Mutating a nanobody against a DUF4253 protein

The starting design was a 126-residue nanobody, modelled with all three CDRs against a DUF4253 domain-containing protein from Cyanophyceae.

Target sequence: MTPLRNSAILKASSGSSPNRDRPMPTAHTPAKFAPLYEQQTEAPNFDLETDDIVAKLQAWDEQYGVEIQDVENDALTVMFQTLPEELESLAADIYEFCPDVIDQHFGCFDSIVEDLAPADMSPELAELIAGVDFTNEEFGMTLLIKSLQINKGVGLWWD

Starting nanobody: EVQLVESGGGLVQAGDSLRLSCTASGRTSIIFLMAWFRQAPGKEREFVSVIRRRGHFTDYADSVRGRFSISADSAKNTVYLQMNSLKPEDTAVYYCAVAAYFNYDSGNYERTIDHWGQGTQVTVSS

Predicted complex (target, then binder):
Amino acid sequence: MTPLRNSAILKASSGSSPNRDRPMPTAHTPAKFAPLYEQQTEAPNFDLETDDIVAKLQAWDEQYGVEIQDVENDALTVMFQTLPEELESLAADIYEFCPDVIDQHFGCFDSIVEDLAPADMSPELAELIAGVDFTNEEFGMTLLIKSLQINKGVGLWWD
Amino acid sequence: EVQLVESGGGLVQAGDSLRLSCTASGRTSIIFLMAWFRQAPGKEREFVSVIRRRGHFTDYADSVRGRFSISADSAKNTVYLQMNSLKPEDTAVYYCAVAAYFNYDSGNYERTIDHWGQGTQVTVSS
Repeated sequence: MTPLRNSAILKASSGSSPNRDRPMPTAHTPAKFAPLYEQQTEAPNFDLETDDIVAKLQAWDEQYGVEIQDVENDALTVMFQTLPEELESLAADIYEFCPDVIDQHFGCFDSIVEDLAPADMSPELAELIAGVDFTNEEFGMTLLIKSLQINKGVGLWWD
Repeated sequence: EVQLVESGGGLVQAGDSLRLSCTASGRTSIIFLMAWFRQAPGKEREFVSVIRRRGHFTDYADSVRGRFSISADSAKNTVYLQMNSLKPEDTAVYYCAVAAYFNYDSGNYERTIDHWGQGTQVTVSS
């Protein structure tokens, strides 16, 4: 059971008032997603407005139970209360929603493994990469799946 | 290989400000987090601040929140630590640190660090 973090709710208490050109919470939006409207979290280069991001999170919340934290205007962290037995569909959904999780992160890990001796790797990195075949072109998806298993969560951002 | 070079340490008076820099070189495109840690004499190394290279995420230890500010210049692969209102208890060797991966569940930044700088001494006299 992941507790709701008070800091995520309180972080954006100041700033500009909502305006008529920006999405605002409706009566049907759970209060836990209010920080996304307060921060105006969006990804216009990916055709995602705040409402689109909230709709995706609501769908995940219905399936898995989600809590959010570290909400910024272009980023957030999502924690899942439960995970499906088969993670491949969730990982593919995450990648479609936020490509840079792989394209600018997990998909680049073959370079870091070439650079670091095993004795220099952090325990967290060593656990993540254990048994991964970096010659497989899908190694980035493999790492995302492993990270979901370890963290029960994922950091999302859109540059 | 990643190399980290810290600079900006020195001796200052309580209440002064100091700005630390850390420049990463080598295979820097895979660095996800850049962080500052510190170690005072006779104490364990402790987290100070972190910045994520992607998105707008920063975090601070409670002991420095409101006084220290972390920032980055991604074009130069450089992270800065602006330290204001310095106190004698801020006296420590300050280490730059980097990670390719962050475990969002643990909240323990030190466990994710892959590479450490050599450190720069900050001494705050009363």

CDR3 made most of the contacts. Its Tyr101 (numbered sequentially, not by an antibody scheme) lay among the target's helical residues Phe106, Phe109, Leu125 and Leu128, while Asn103, Arg111 and Thr112 gathered around target Glu124. CDR1 reached target His105, Ile112 and Asp115, and CDR2 faced the target's acidic Asp70, Glu72 and Asp74. The structures were computed, so every effect on binding is a prediction rather than a measurement. Each mutant was compared with its parent, the best design up to that point.

1. For Ile30→Val in CDR1, the model expected binding to hold. Isoleucine had rested against target Ile112, and the shorter valine kept that hydrophobic contact while also meeting Ser111. The missing carbon apparently mattered little, and the parent was retained.

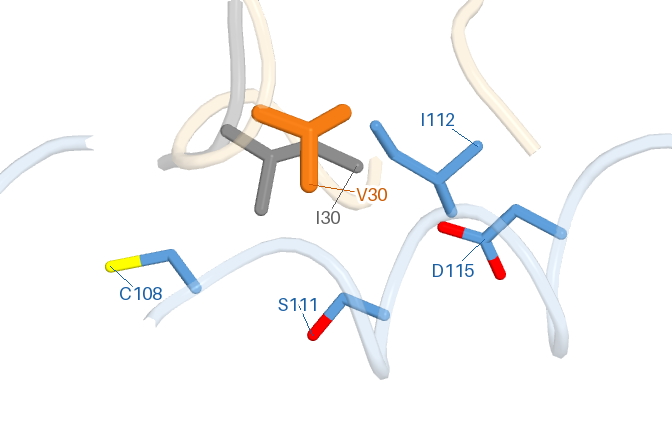
Ile30→Val, with the old side chain in gray, the new one in orange, and target Cys108, Ser111, Ile112 and Asp115 in blue. Here and below, any dashes link polar atoms that lie close in one sampled model; the text counts only contacts that most of the models share.

2. Bearing Asp105→Ala in CDR3, the nanobody was predicted to bind more strongly. Both side chains lay against target Asn151, so the contacts alone did not explain the gain. Possibly it helped to remove a carboxylate that had no positive partner on the target and would be costly to shield from water. This mutant became the parent.

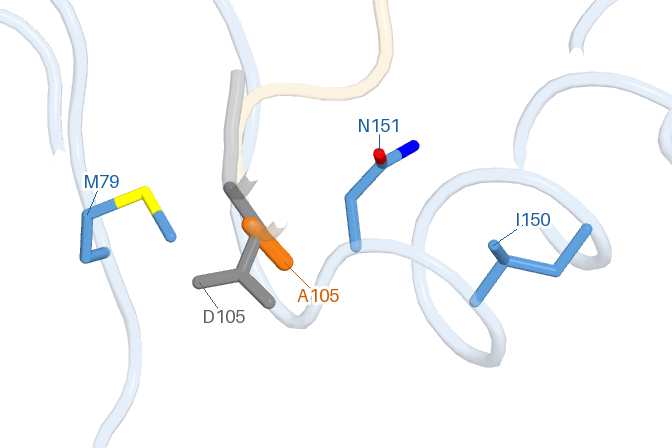
Asp105→Ala beside target Met79, Ile150 and Asn151.

3. With Ser106→Thr in CDR3, the modelled nanobody engaged the target about as well as the parent did. Serine had formed a hydrogen bond to target Glu124, which threonine only grazed, and the backbone hydrogen bond from binder Ala100 to target His105 also disappeared. Neither loss carried an evident cost, but with nothing gained, Ser106 stayed.

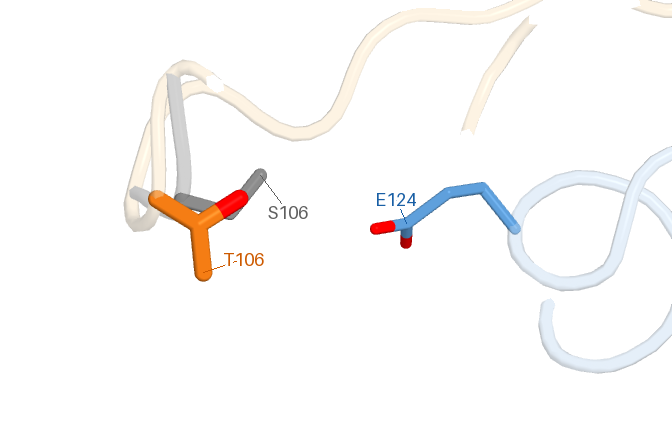
Ser106→Thr beside target Glu124.

4. Carrying Arg111→Leu in CDR3, the nanobody formed a weaker predicted interaction than the parent. Arginine had lain along target Glu124 in a salt bridge, whereas leucine merely brushed Ser122, Pro123 and Glu124. That glutamate also lost its hydrogen bond from binder Asn103 and its contact with Thr112. A new hydrogen bond from binder Arg52 to target Thr77 seemingly could not make up for leaving the acid so poorly partnered. Arg111 was kept.

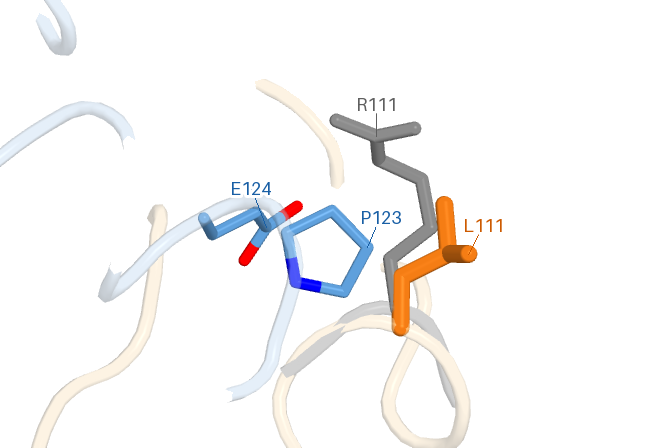
Arg111→Leu with target Pro123 and Glu124.

5. As a result of Phe32→Gln in CDR1, computed affinity decreased. The phenyl ring had sat against target His105 and Trp157. Glutamine hydrogen-bonded to the histidine but left the tryptophan, and the nanobody shifted. Despite some new contacts elsewhere, binder Arg27 lost its salt bridge to target Asp115, and binder His56 its hydrogen bond to target Asp74. The ring probably helped seat the nanobody, and the mutation was dropped.

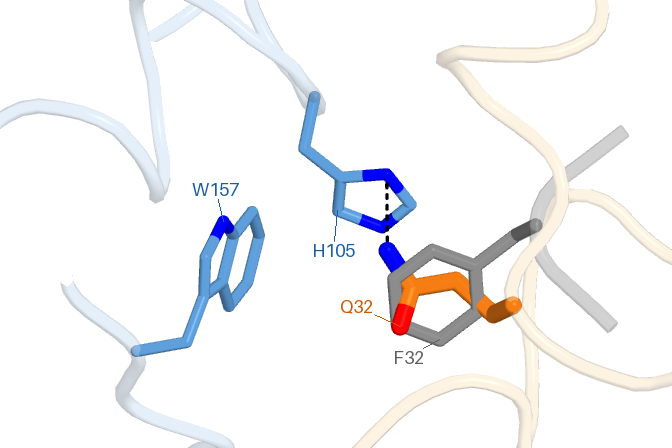
Phe32→Gln with target His105 and Trp157.

6. For Phe57→Ala in CDR2, the model expected binding to rise. Phenylalanine had pressed against target Asp70, while alanine scarcely reached Asp70 or Glu72, and binder Arg52 gained a hydrogen bond to target Thr77. A rigid, nonpolar ring may have been a poor neighbour for these carboxylates. Ala57 joined Ala105 in the new parent.

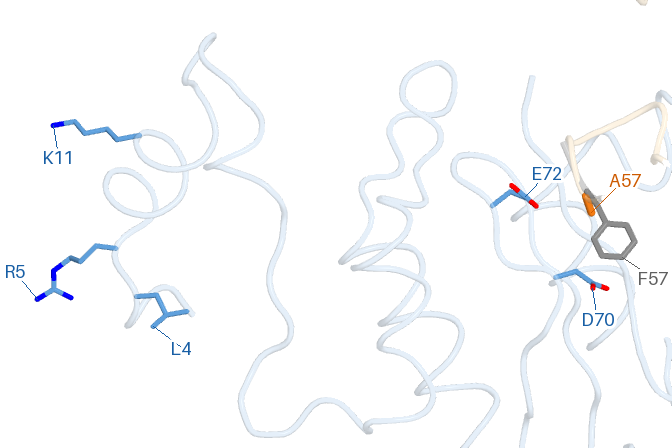
Phe57→Ala with target residues including Lys11, Asp70 and Glu72.

7. Bearing Phe32→Arg, the nanobody was predicted to bind less strongly. Arginine kept contact with both target His105 and Trp157, yet the nanobody moved again. Binder Arg27 lost its salt bridges to target Glu114 and Asp115, and binder Glu1 came close to the like-charged Asp115. Taken with the glutamine result, this suggested that the site preferred a flat, nonpolar ring to a flexible polar chain. Phe32 remained.

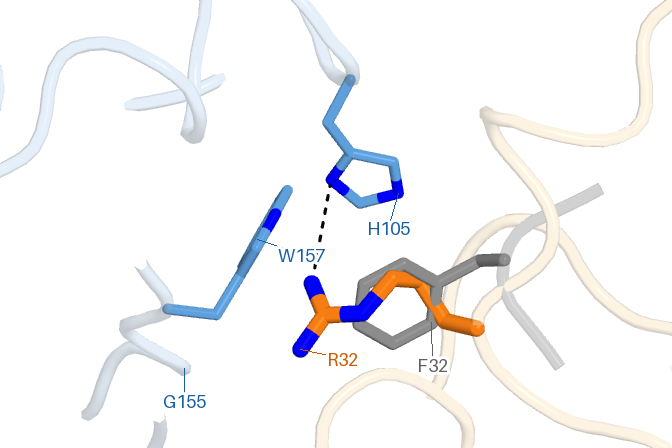
Phe32→Arg with target His105, Gly155 and Trp157.

8. With Ser106→Thr in place, now alongside Ala57, predicted engagement of the target was about as good as the parent's. Threonine again gave up the hydrogen bond to target Glu124, and binder Ala100 its backbone bond to target His105, while binder Ala57 settled against target Asp70. The swap was thus tolerated in both backgrounds, and the parent stood.

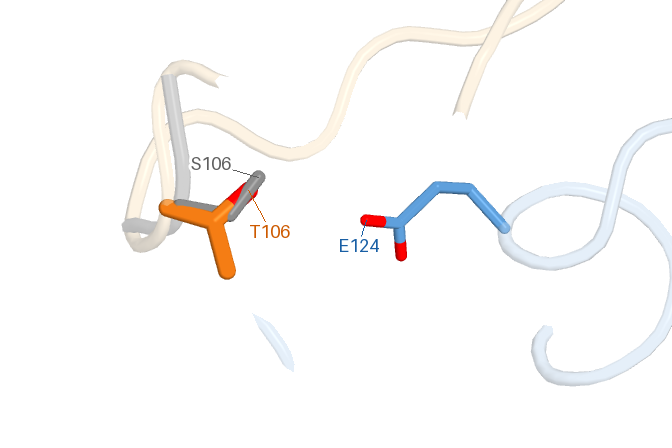
Ser106→Thr shown with target Glu124.

9. Carrying Thr112→Ser in CDR3, the nanobody formed a stronger computed interaction than the parent. Serine preserved the backbone hydrogen bond to target Ser122 but no longer leaned on Glu124. Elsewhere, binder Ala57 gained contact with target Asp70, Arg27 lost its salt bridge to target Glu114, and Arg111 left target Pro123. Removing the methyl group may have eased crowding beside Glu124. Ser112 was carried forward.

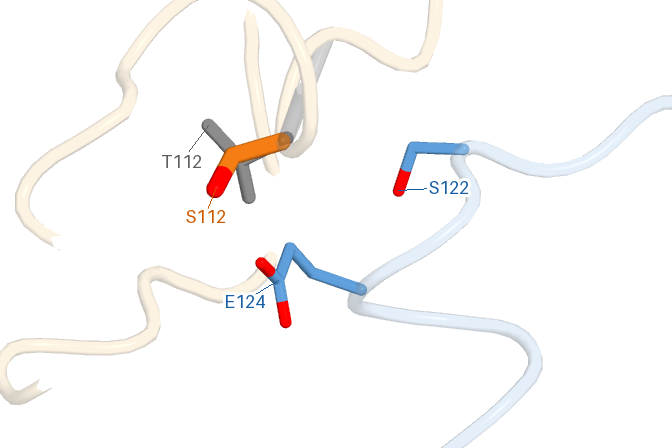
Thr112→Ser beside target Ser122 and Glu124.

10. As a result of Ala100→Tyr in CDR3, predicted affinity increased. In this parent, alanine offered only its backbone hydrogen bond to target His105. Tyrosine kept that bond and added contact with target Ile112, while binder Ile30 met target Cys108 and binder Asp114 met target Leu125. The larger side chain plausibly covered hydrophobic surface that alanine had left open. This mutant became the parent.

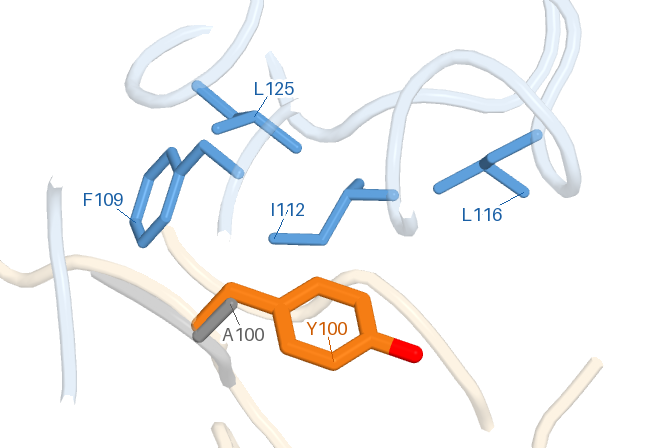
Ala100→Tyr among target Phe109, Ile112, Leu116 and Leu125.

11. For Ser112→Leu, the model expected binding to fall sharply. The backbone bond to target Ser122 survived, but leucine pressed on Glu124 and the nanobody changed position. Binder Ser106 lost its hydrogen bond to that glutamate and Ile30 left target Cys108, although Phe32 and Tyr100 picked up target Trp157 and Leu116, respectively. With serine ahead of threonine and far ahead of leucine, the site seemed to have little room for nonpolar bulk. Ser112 was kept.

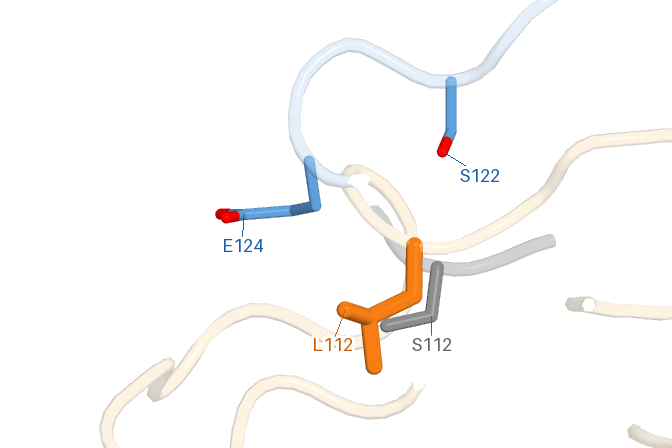
Ser112→Leu beside target Ser122 and Glu124.

12. Bearing Tyr101→Phe in CDR3, the nanobody bound with essentially unchanged predicted strength. The ring stayed against target Phe106, Glu124, Leu128 and Ser147, traded Phe109 and Leu125 for Ile150, and lost its hydrogen bond to Asn151. Among the neighbouring changes, binder Ser106 let go of target Glu124, while binder Phe102 gained a backbone hydrogen bond to target Asn151, perhaps compensating for the missing hydroxyl. Tyr101 stayed.

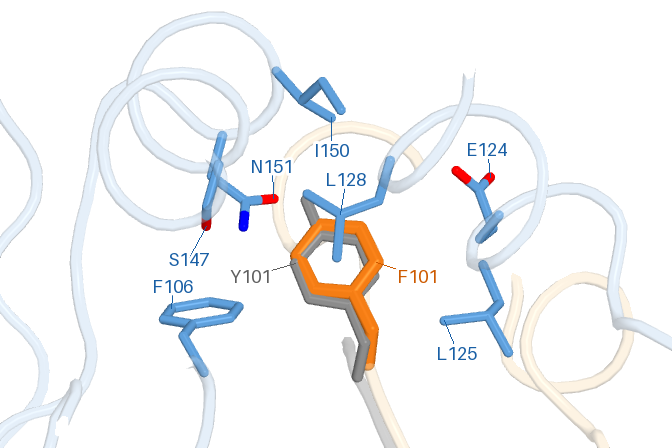
Tyr101→Phe among target Phe106, Glu124, Leu125, Leu128, Ser147, Ile150 and Asn151.

13. With Ala105→Pro in place, the modelled nanobody engaged the target less well than the parent did. Proline touched target Asn151 as alanine had, but the hydrogen bonds from binder Tyr100 to target His105 and from binder Ser106 to target Glu124 were lost. Binder Ile30 also left target Cys108, and Tyr100 reached target Leu116. Those two bonds had been lost harmlessly before, so proline's constraint on the loop backbone may have been the real cost. Ala105 was retained.

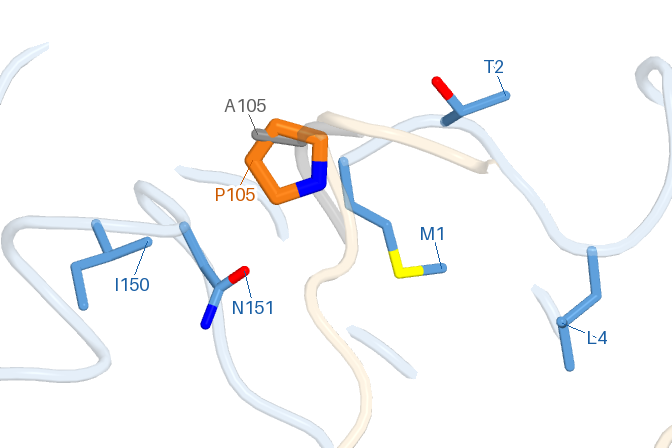
Ala105→Pro with target Met1, Thr2, Leu4, Ile150 and Asn151.

14. Carrying Ala57→Met, the nanobody formed a predicted interaction that roughly matched the parent's. Methionine kept the contact with target Asp70 but lacked alanine's backbone hydrogen bond to Glu72, and binder Tyr100 exchanged its bond to target His105 for contact with Leu116. Since a long, flexible side chain was tolerated, phenylalanine's drawback was more likely its rigid shape than size alone. Ala57 remained.

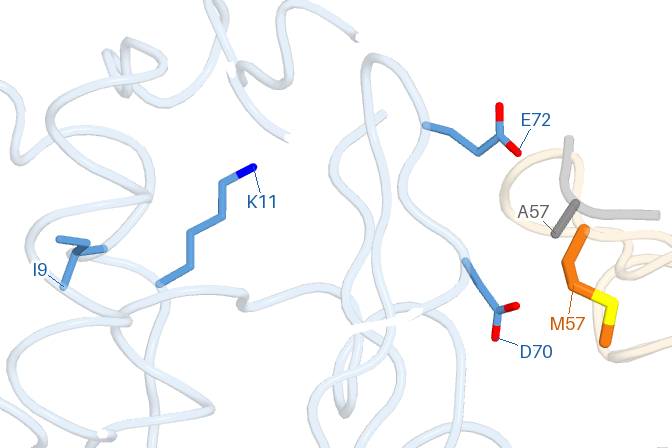
Ala57→Met with target Ile9, Lys11, Asp70 and Glu72.

15. After Asp59→Ser in CDR2, computed affinity held. Neither residue made a lasting contact with the target, which probably explained the indifference to losing the charge. The backbone hydrogen bond from binder Ala57 to target Glu72 disappeared without apparent penalty, and the parent was unchanged.

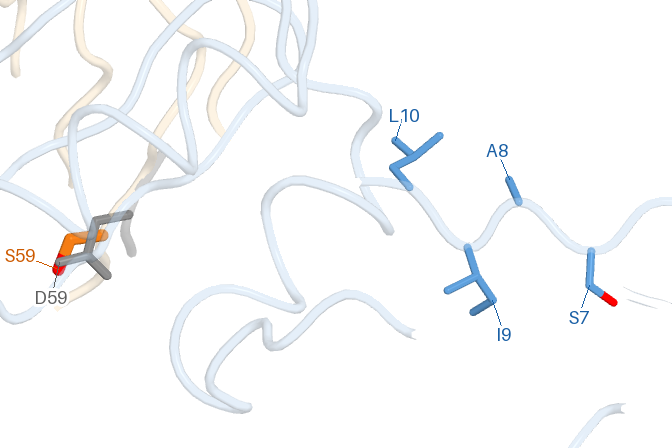
Asp59→Ser with target Ser7, Ala8, Ile9 and Leu10.

16. For Arg27→Tyr in CDR1, the model expected binding to hold. Arginine had touched target Ser111 and Asp115 and formed salt bridges with Glu114 and Asp115, whereas tyrosine kept only the Ser111 contact. Salt bridges compete with water, and these may have contributed little overall. The mutation was not adopted.

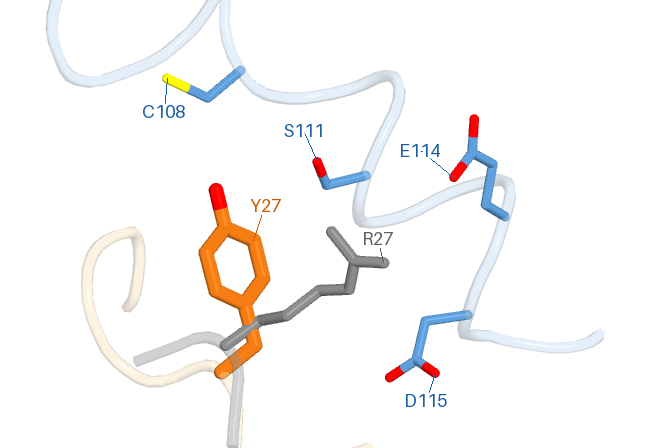
Arg27→Tyr with target Cys108, Ser111, Glu114 and Asp115.

The best design overall was mutant 10, which combined Phe57→Ala, Ala100→Tyr, Asp105→Ala and Thr112→Ser. It was predicted to bind far better than the starting nanobody, and its interface was modelled with confidence.

Final nanobody: EVQLVESGGGLVQAGDSLRLSCTASGRTSIIFLMAWFRQAPGKEREFVSVIRRRGHATDYADSVRGRFSISADSAKNTVYLQMNSLKPEDTAVYYCAVAYYFNYASGNYERSIDHWGQGTQVTVSS

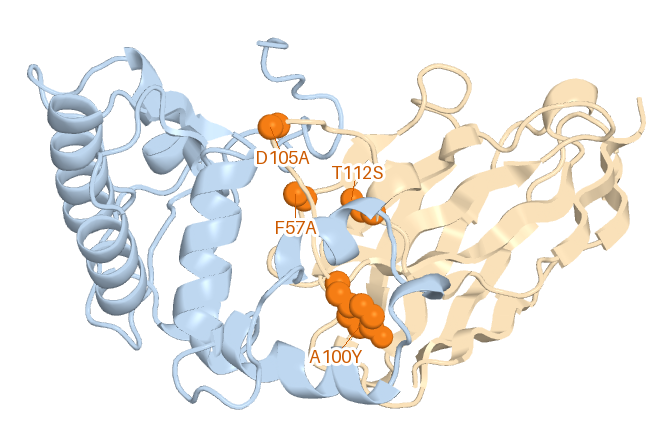
The whole final complex, with the target in pale blue, the nanobody in pale orange and the side chains that differ from the start as orange spheres.

The predictions favored a binder that laid CDR3 aromatics on the target's hydrophobic helical surface, with tyrosine at 100 against target Ile112 and either tyrosine or phenylalanine at 101. They also favored Phe32 against target His105 and a positive Arg111 paired with target Glu124. Binder Arg54, Tyr104 and Asp114 made further contacts but were never varied. Elsewhere, small residues did well: serine at 112, alanine at 105 and alanine at 57, where flexible methionine served equally. Positions 27, 30, 59 and 106 tolerated the replacements tried. On these predictions, the choices to avoid were flexible polar residues at 32, phenylalanine at 57, aspartate or proline at 105, and leucine beside target Glu124, whether at 111 or, above all, at 112.